Researcher: How does a binder grip a largely helical surface where aromatic rings and leucines, which favor burial, lie among charged side chains that need water or a polar partner? The target is a homolog of E. coli HemY from Enterobacteriaceae, possibly just one domain, and the binder is a nanobody.

Target sequence: MGDRPLLWSTLGQSLMKHGEWQEATLAFRAALKQRPDAYDYAWLADALDRLHQPEEAATMRRDGLMLTLQNNNPPQ

Starting nanobody: QVQLVESGGGLVQVGGSLRLSCVVSGSISDNNFMGWYRQAPGKRREMVADINAFGGPFYAGSVKGRFTISRDNAKKTSYLQMNNVKPEDTGVYYCRLLISDPYWGQGTQVTVSS

Predicted starting complex, target first:
Amino acid sequence: MGDRPLLWSTLGQSLMKHGEWQEATLAFRAALKQRPDAYDYAWLADALDRLHQPEEAATMRRDGLMLTLQNNNPPQ
Amino acid sequence: QVQLVESGGGLVQVGGSLRLSCVVSGSISDNNFMGWYRQAPGKRREMVADINAFGGPFYAGSVKGRFTISRDNAKKTSYLQMNNVKPEDTGVYYCRLLISDPYWGQGTQVTVSS
């Protein structure tokens, strides 16, 4: 289980759908511990906003954005 | 393949309004984030607004109350309504689609003049 980050991410998304914000953060953190992923950072930030932790949410959004800028910027 | 096309950029006067659109072509998962980012000359690209698959929006503090993000999943389109624009809103606006891999558009210039 711990070496399958997609399963943790999928659990987190289901928990978000059902309003289980705190458990969702645990699932997304478990996924992110195995590999960085902008999608999971974005979901984690949304969960942290729901838990009224906007400073940590901003950190997660920044980390997710930086990841997408380093790896997938379009050429020009 | 997945492509994103921004439109609606251009010249707008201070206090005015502008609406940006981003159309996604290609087959994509429904579970995605659609977002708008901007980059002014000499500055890092920054988030303007983002909207999750359930329609939950997030806004940067500098645009909250002035800009509105929305999405139309049937048209695979996101919209950024920019109201009461200020000179500091000037920059290239990029849409972003985030699923497992991020996808970026080429950008659309928004210039705010007095």
């Amino acid at each position: 289980m711990g070496d399958r980050p997609l399963l943790w991410s999928t659990l987190g998304q289901s928990l978000m759908k059902h309003g289980e914000w705190q458990e969702a953060t645990l699932a997304f953190r478990a996924a992110l511990k195995q590999r960085p992923d902008a999608y999971d950072y974005a979901w984690l930030a949304d969960a942290l906003d729901r838990l009224h932790q906007p400073e940590e949410a901003a950190t997660m959004r920044r980390d997710g954005l930086m990841l997408t800028l380093q790896n997938n910027n379009p050429p020009q | 393949q997945v492509q994103l096309v921004e439109s609606g950029g251009g010249l707008v006067q201070v206090g005015g309004s502008l609406r940006l659109s981003c159309v996604v072509s290609g087959s994509i998962s429904d579970n995605n984030f659609m977002g708008w980012y901007r980059q002014a000359p000499g500055k890092r690209r920054e988030m303007v607004a983002d909207i999750n698959a359930f329609g939950g929006p997030f806004y940067a503090g500098s645009v909250k109350g002035r800009f509105t993000i929305s999405r139309d999943n049937a048209k695979k389109t996101s919209y950024l309504q920019m109201n009461n624009v200020k000179p500091e809103d000037t920059g290239v606006y990029y849409c972003r689609l985030l699923i497992s891999d991020p996808y970026w558009g080429q950008g659309t210039q928004v210039t705010v003049s007095s």

Modeller: Every structure and binding effect here is computed, and none is measured. Numbering runs sequentially along each chain, with no antibody scheme. Swaps are always in the binder, and each trial builds on, and is compared with, the best design so far.

Researcher: Imagine a version differing only by p.Phe58Tyr. How would its affinity compare?

Modeller: Lower, by prediction. Phe58 in CDR2 packs against the target's Arg61, whereas the tyrosine variant cannot be placed with confidence. The added hydroxyl may be costly to bury without a partner.

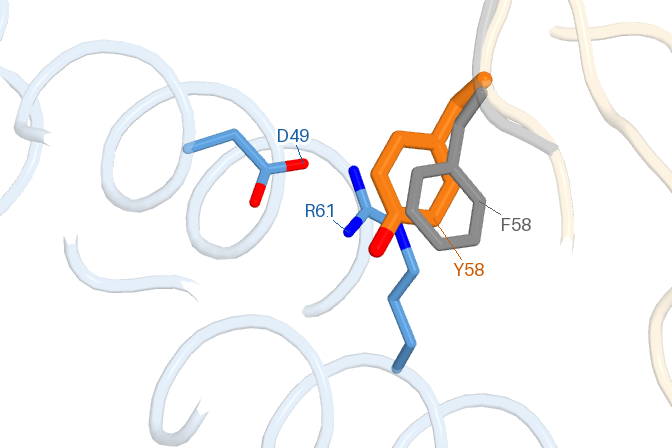
p.Phe58Tyr near target Asp49 and Arg61, with the old side chain gray, the new one orange and target residues blue. Only one of the repeated predictions is pictured each time, with dashes for its possible hydrogen bonds; the text counts only contacts that most of the models share.

Researcher: Gain, loss or no change from p.Asn32Asp?

Modeller: A predicted loss. Asn32 in CDR1 only grazes the target's Tyr39, yet adding a negative charge leaves the binding mode uncertain. So light a contact does not explain the result.

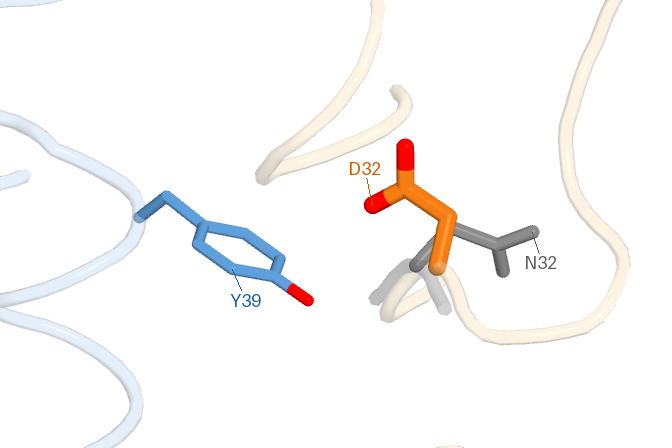
p.Asn32Asp beside target Tyr39.

Researcher: Are p.Phe33Val and p.Arg96Val together expected to increase affinity?

Modeller: No, a decrease is expected, and no reliable complex emerges. Phe33 in CDR1 lies against the target's Tyr39, Ala42 and Trp43, while Arg96 in CDR3 just brushes its Thr68. Valine probably cannot fill the ring's space, though either swap could be responsible.

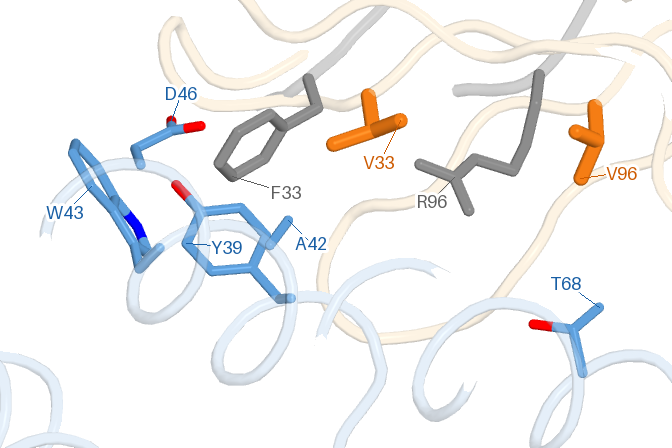
p.Phe33Val and p.Arg96Val with target Tyr39, Ala42, Trp43 and Thr68.

Researcher: Does the variant with p.Phe54Pro and p.Leu98Glu bind more tightly?

Modeller: No, modelled binding is weaker, with the orientation unresolved. Phe54 in CDR2 rests on the target's Met16, Lys17 and Trp43, and Leu98 in CDR3 on its Ala38 and Tyr39. Proline constrains one loop and glutamate brings charge to a nonpolar contact, so both are suspects.

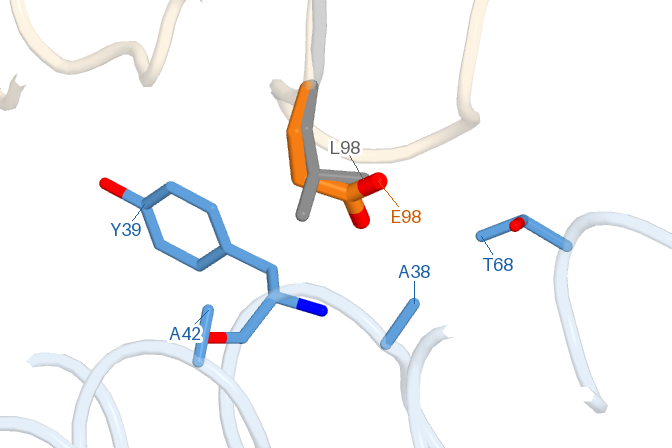
p.Leu98Glu with target Ala38, Tyr39 and Ala42.

Researcher: How would affinity compare with p.Ala53Pro and p.Pro102Ala?

Modeller: Much higher, in the prediction. In CDR2, Ala53 scarcely reaches the target's Trp43, while Pro53 packs against it. In CDR3, Ala102 keeps the old proline's contact with target Thr68 but gives up Asn72. A proline ring suits an aromatic face and may steady CDR2, but the credit cannot be divided. Both swaps carry forward.

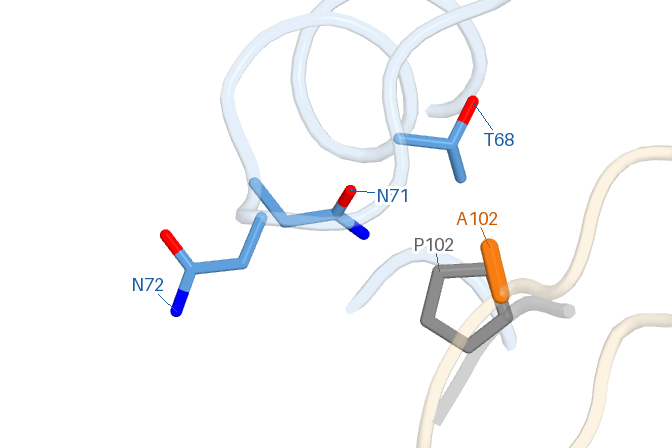
p.Pro102Ala with target Thr68, Asn71 and Asn72.

Researcher: Gain, loss or no change from p.Leu98Phe with p.Tyr103Gln?

Modeller: A large predicted loss, without a dependable structure. Leu98 fits against the target's Ala38 and Tyr39, where a rigid ring may be too bulky. Tyr103 has no lasting target contact, but it could be supporting CDR3.

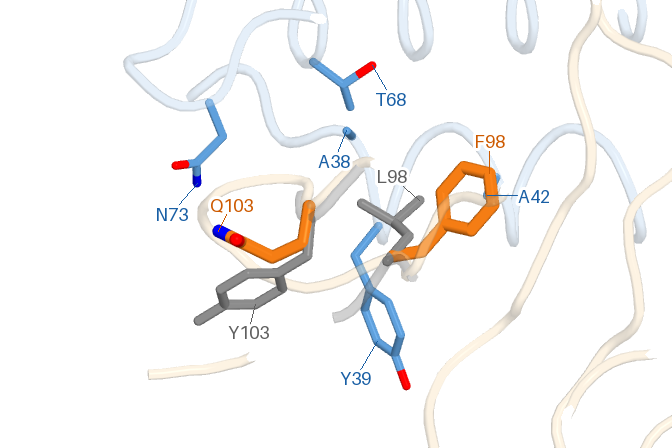
p.Leu98Phe and p.Tyr103Gln with target Ala38, Tyr39 and Asn73.

Researcher: Should p.Phe33Leu with p.Ile99Met increase affinity?

Modeller: No, a steep decrease is expected, and the placement is doubtful. Leucine keeps position 33 hydrophobic but lacks the flat face that Phe33 offers the target's Tyr39 and Trp43. Ile99 in CDR3 only skims that tyrosine, although its replacement may contribute too.

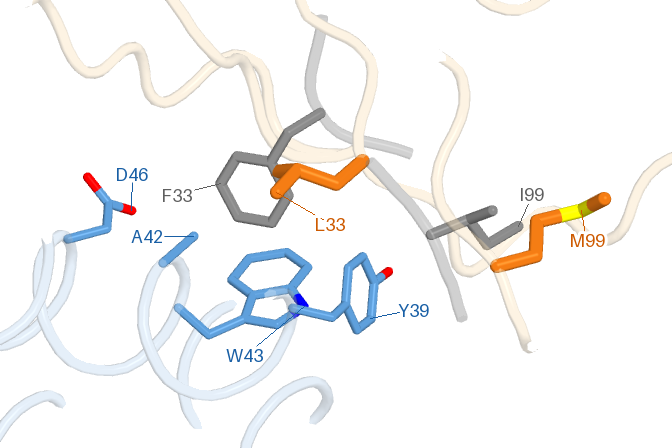
p.Phe33Leu and p.Ile99Met with target Tyr39, Ala42 and Trp43.

Researcher: Does the variant with p.Phe54Ser and p.Ile99Leu bind more tightly?

Modeller: Yes, it is predicted to. Ser54 gives up the ring's packing on target Met16, Lys17 and Trp43 and makes no steady contact of its own. Leu99 settles onto target Tyr39, which isoleucine hardly reached. Its different branching may improve the fit, but neither swap is isolated. Both join the best design so far.

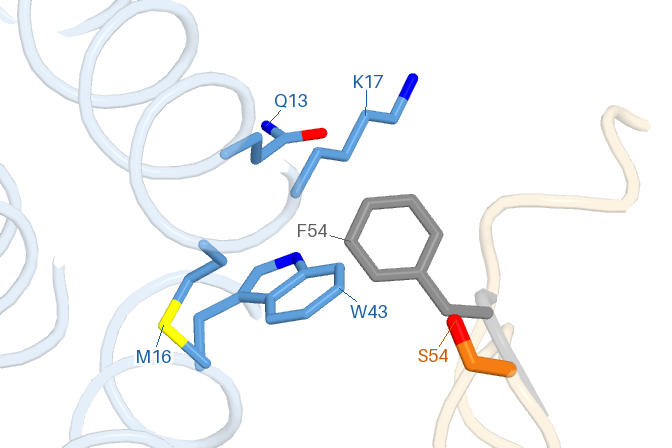
p.Phe54Ser with target Met16, Lys17 and Trp43.

Researcher: Imagine adding p.Asn32Asp and p.Leu99Ile. How would affinity compare?

Modeller: Far lower, as computed, with no trustworthy arrangement of the chains. Both binder positions adjoin the target's Tyr39. The pair brings back the isoleucine that only grazed it and a charge that was already unfavorable alone, so both may matter.

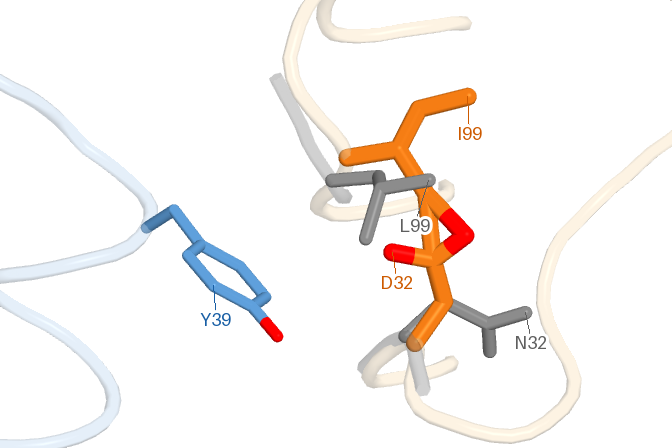
p.Leu99Ile and p.Asn32Asp around target Tyr39.

Researcher: Gain, loss or no change from p.Phe58Tyr on the present design?

Modeller: A large predicted loss. Phe58 still lies on the target's Arg61, and tyrosine again leaves the complex poorly defined. The same direction in both backgrounds suggests that this contact has little tolerance for the hydroxyl.

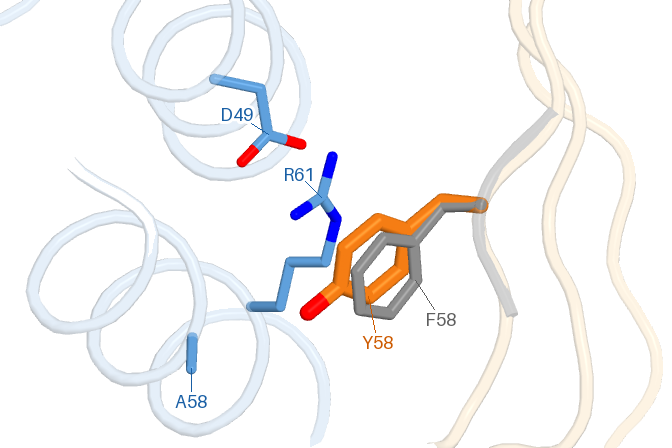
p.Phe58Tyr with target Asp49, Ala58 and Arg61.

Researcher: Is combining p.Phe33Val and p.Leu99Phe expected to increase affinity?

Modeller: No, a sharp decrease is expected, with no convincing placement. Phe33 and Leu99 both pack on the target's Tyr39. A ring added at 99 does not appear to make up for the one removed at 33, and might itself crowd the site.

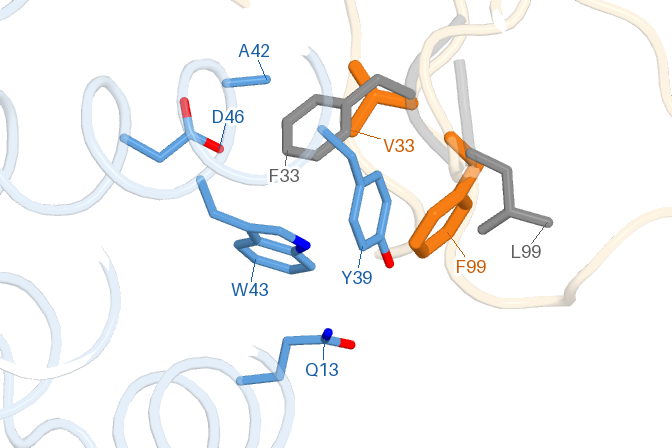
p.Leu99Phe and p.Phe33Val with target Tyr39, Ala42 and Trp43.

Researcher: Does the variant with p.Pro57Ala and p.Leu99Gly bind more tightly?

Modeller: No, predicted binding is much weaker. Gly99 retains only a trace of leucine's contact with target Tyr39, while position 57 in CDR2 has no steady contact before or after. Lost packing is a plausible cause, though both swaps could also loosen their loops.

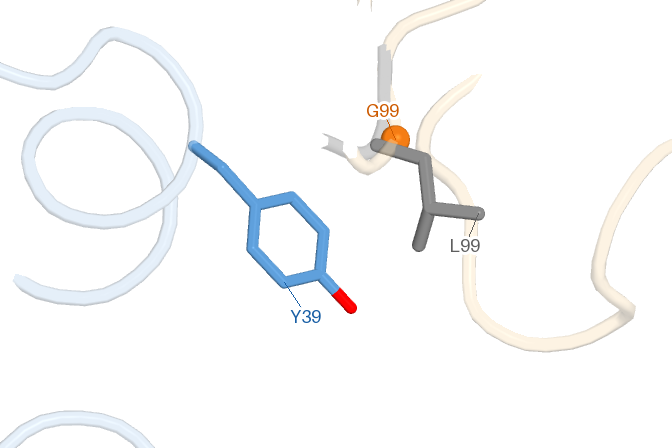
p.Leu99Gly beside target Tyr39.

Researcher: How would affinity compare with p.Gly56Asp alone?

Modeller: Higher, by prediction. Gly56 in CDR2 has no lasting contact, but aspartate forms a salt bridge with the target's Arg50. That charge pairing likely accounts for the gain, even though the binder's framework Tyr94 stops packing on target Pro75. This becomes the best design so far.

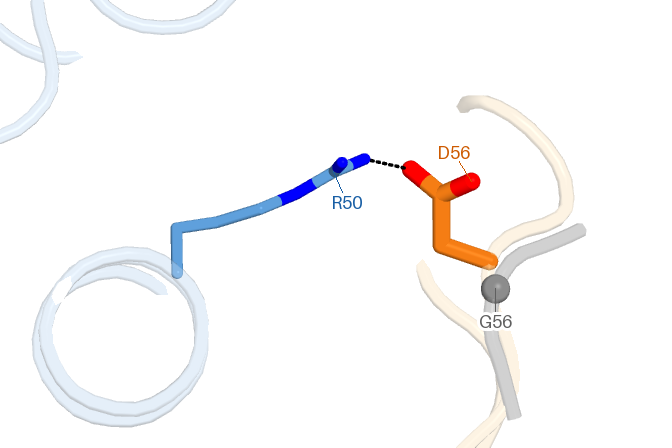
p.Gly56Asp with target Arg50.

Researcher: Gain, loss or no change from p.Ala102Ser?

Modeller: A large computed loss. The methyl group of Ala102 rests on the target's Thr68, and with serine the binding mode becomes unclear. A hydroxyl may be hard to strip of water for that contact.

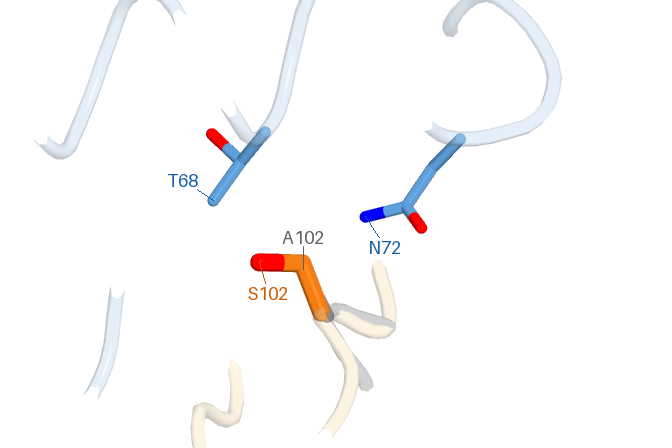
p.Ala102Ser with target Thr68 and Asn72.

Researcher: Are p.Asn31Ile and p.Asn52Thr expected to increase affinity?

Modeller: No, a marked decrease is expected, and the model cannot settle on a complex. Asn31 in CDR1 hydrogen bonds to the target's Gln13 and Tyr39, with a backbone bond to Tyr39 too. Asn52 in CDR2 bonds to target Asp46. Isoleucine has no polar side-chain group and threonine has less reach, so either could disrupt these bonds.

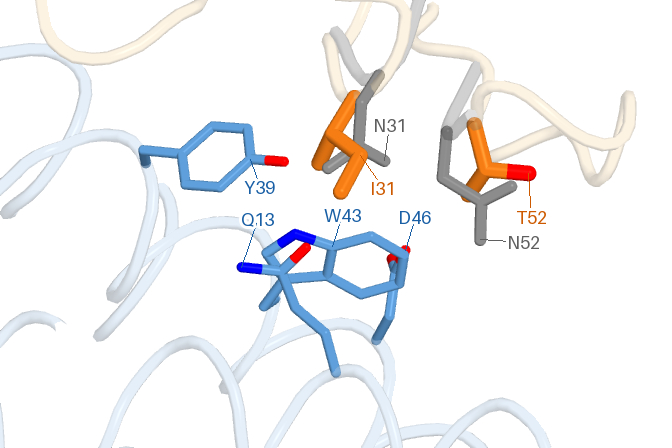
p.Asn31Ile and p.Asn52Thr with target Gln13, Tyr39 and Asp46.

Researcher: Does the p.Ala102Gln variant bind more tightly?

Modeller: No, modelled binding is far weaker, and its geometry is uncertain. Glutamine puts a long polar side chain where alanine meets the target's Thr68. Taken with serine, this suggests a preference for a compact nonpolar group.

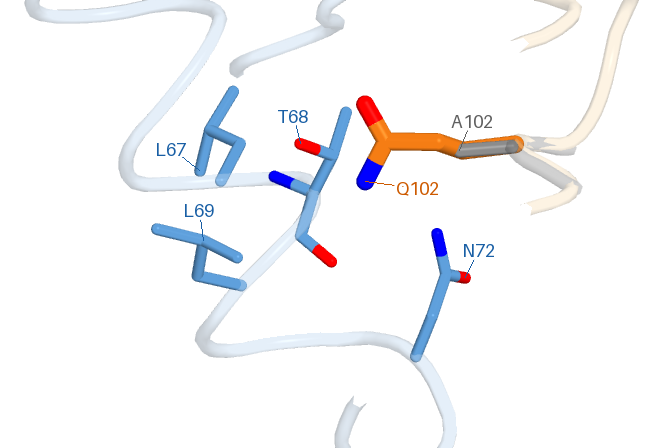
p.Ala102Gln with target Leu67, Thr68, Leu69 and Asn72.

Researcher: Imagine a version with p.Phe33Pro and p.Leu98His. How would its affinity compare?

Modeller: Much lower, as predicted, with no credible binding orientation. Phe33 and Leu98 together cover the target's Ala38, Tyr39, Ala42 and Trp43. Proline is smaller and histidine more polar than what they replace, so both probably suit this hydrophobic patch less well.

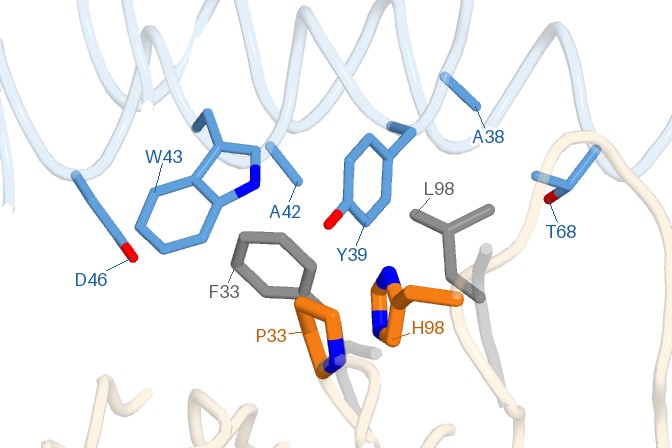
p.Leu98His and p.Phe33Pro with target Ala38, Tyr39, Ala42 and Trp43.

Researcher: Gain, loss or no change from p.Asn31Val with p.Asn32Ile?

Modeller: A large predicted loss, leaving the interface unresolved. Valine cannot make Asn31's side-chain hydrogen bonds to target Gln13 and Tyr39. Asn32 touches that tyrosine only lightly, but placing branched hydrophobic residues side by side may also reshape CDR1.

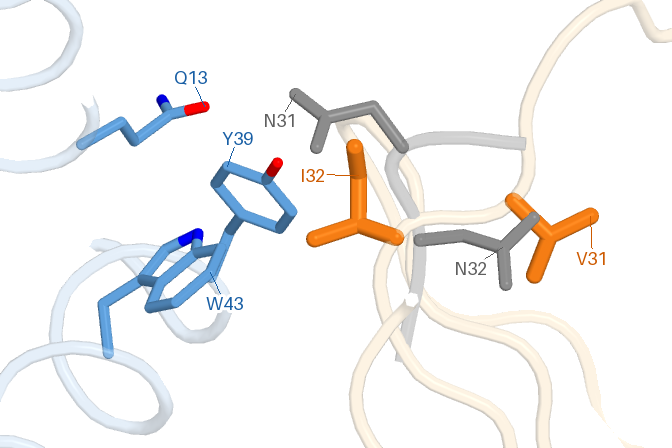
p.Asn31Val and p.Asn32Ile with target Gln13, Tyr39 and Trp43.

Researcher: Should p.Pro53Phe with p.Ala102Tyr increase affinity?

Modeller: No, a large decrease is expected. Tyr102 keeps alanine's contact with target Thr68, adds packing on Asn71 and Asn72, and hydrogen bonds to Asn71. However, Phe53 loses proline's hold on target Trp43. The binder's Asn31 trades its side-chain bonds to Gln13 and Tyr39 for packing on Trp43, and its framework Met47 moves from target Arg61 to Leu65. The larger rings may shift the whole binder, so new local contacts come at a cost elsewhere.

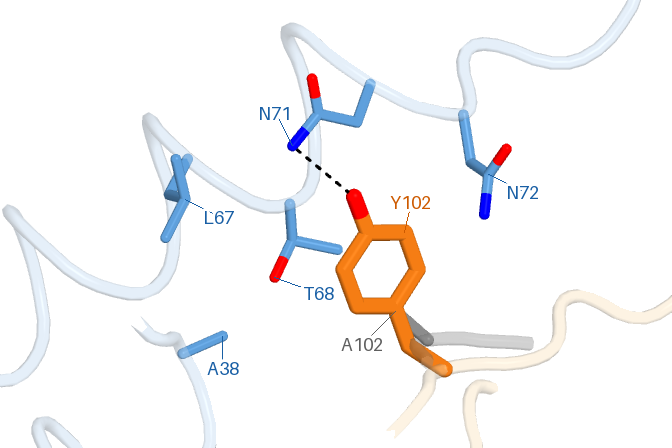
p.Ala102Tyr with target Thr68, Asn71 and Asn72.

Researcher: Which design comes out best overall?

Modeller: The one carrying p.Ala53Pro, p.Phe54Ser, p.Gly56Asp, p.Ile99Leu and p.Pro102Ala. It is predicted to bind far better than the start, with a confidently modelled interface.

Final nanobody: QVQLVESGGGLVQVGGSLRLSCVVSGSISDNNFMGWYRQAPGKRREMVADINPSGDPFYAGSVKGRFTISRDNAKKTSYLQMNNVKPEDTGVYYCRLLLSDAYWGQGTQVTVSS

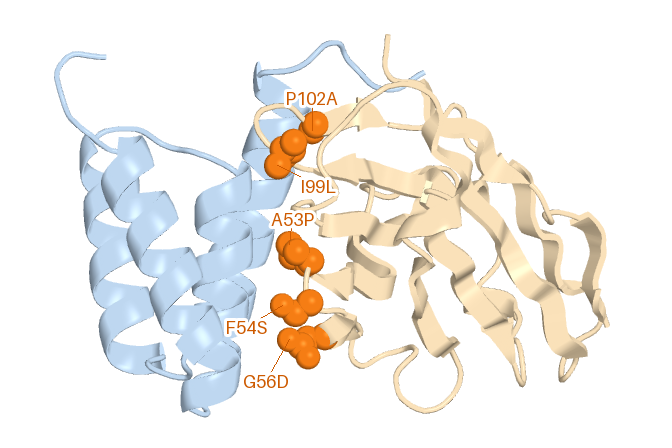
The final complex, with the target pale blue, the binder pale orange and side chains that differ from the start as orange spheres.

Researcher: What does this target want from a binder?

Modeller: The predictions favor close hydrophobic cover of the target's Ala38, Tyr39, Ala42 and Trp43, supplied by an aromatic Phe33, leucines at 98 and 99, and Pro53. Much of that evidence comes from paired swaps, so individual roles remain inferences.

Around this patch they favor matched polar partners: binder Asn31 for target Gln13 and Tyr39, Asn52 for Asp46, and an acidic Asp56 for Arg50. Position 54 can do without a ring. Further along, binder Phe58 and Met47 pack on target Arg61, and a small nonpolar Ala102 on Thr68. The framework, left unvaried, also sets Tyr37 and Trp104 on target Leu65, Trp104 on Leu69, and Arg45 on Pro75.

The clearest things to avoid, each predicted to weaken binding on its own, are tyrosine at binder position 58, aspartate at 32, and serine or glutamine at 102. The paired trials also argue against shrinking Phe33, replacing either leucine, or making Asn31 hydrophobic.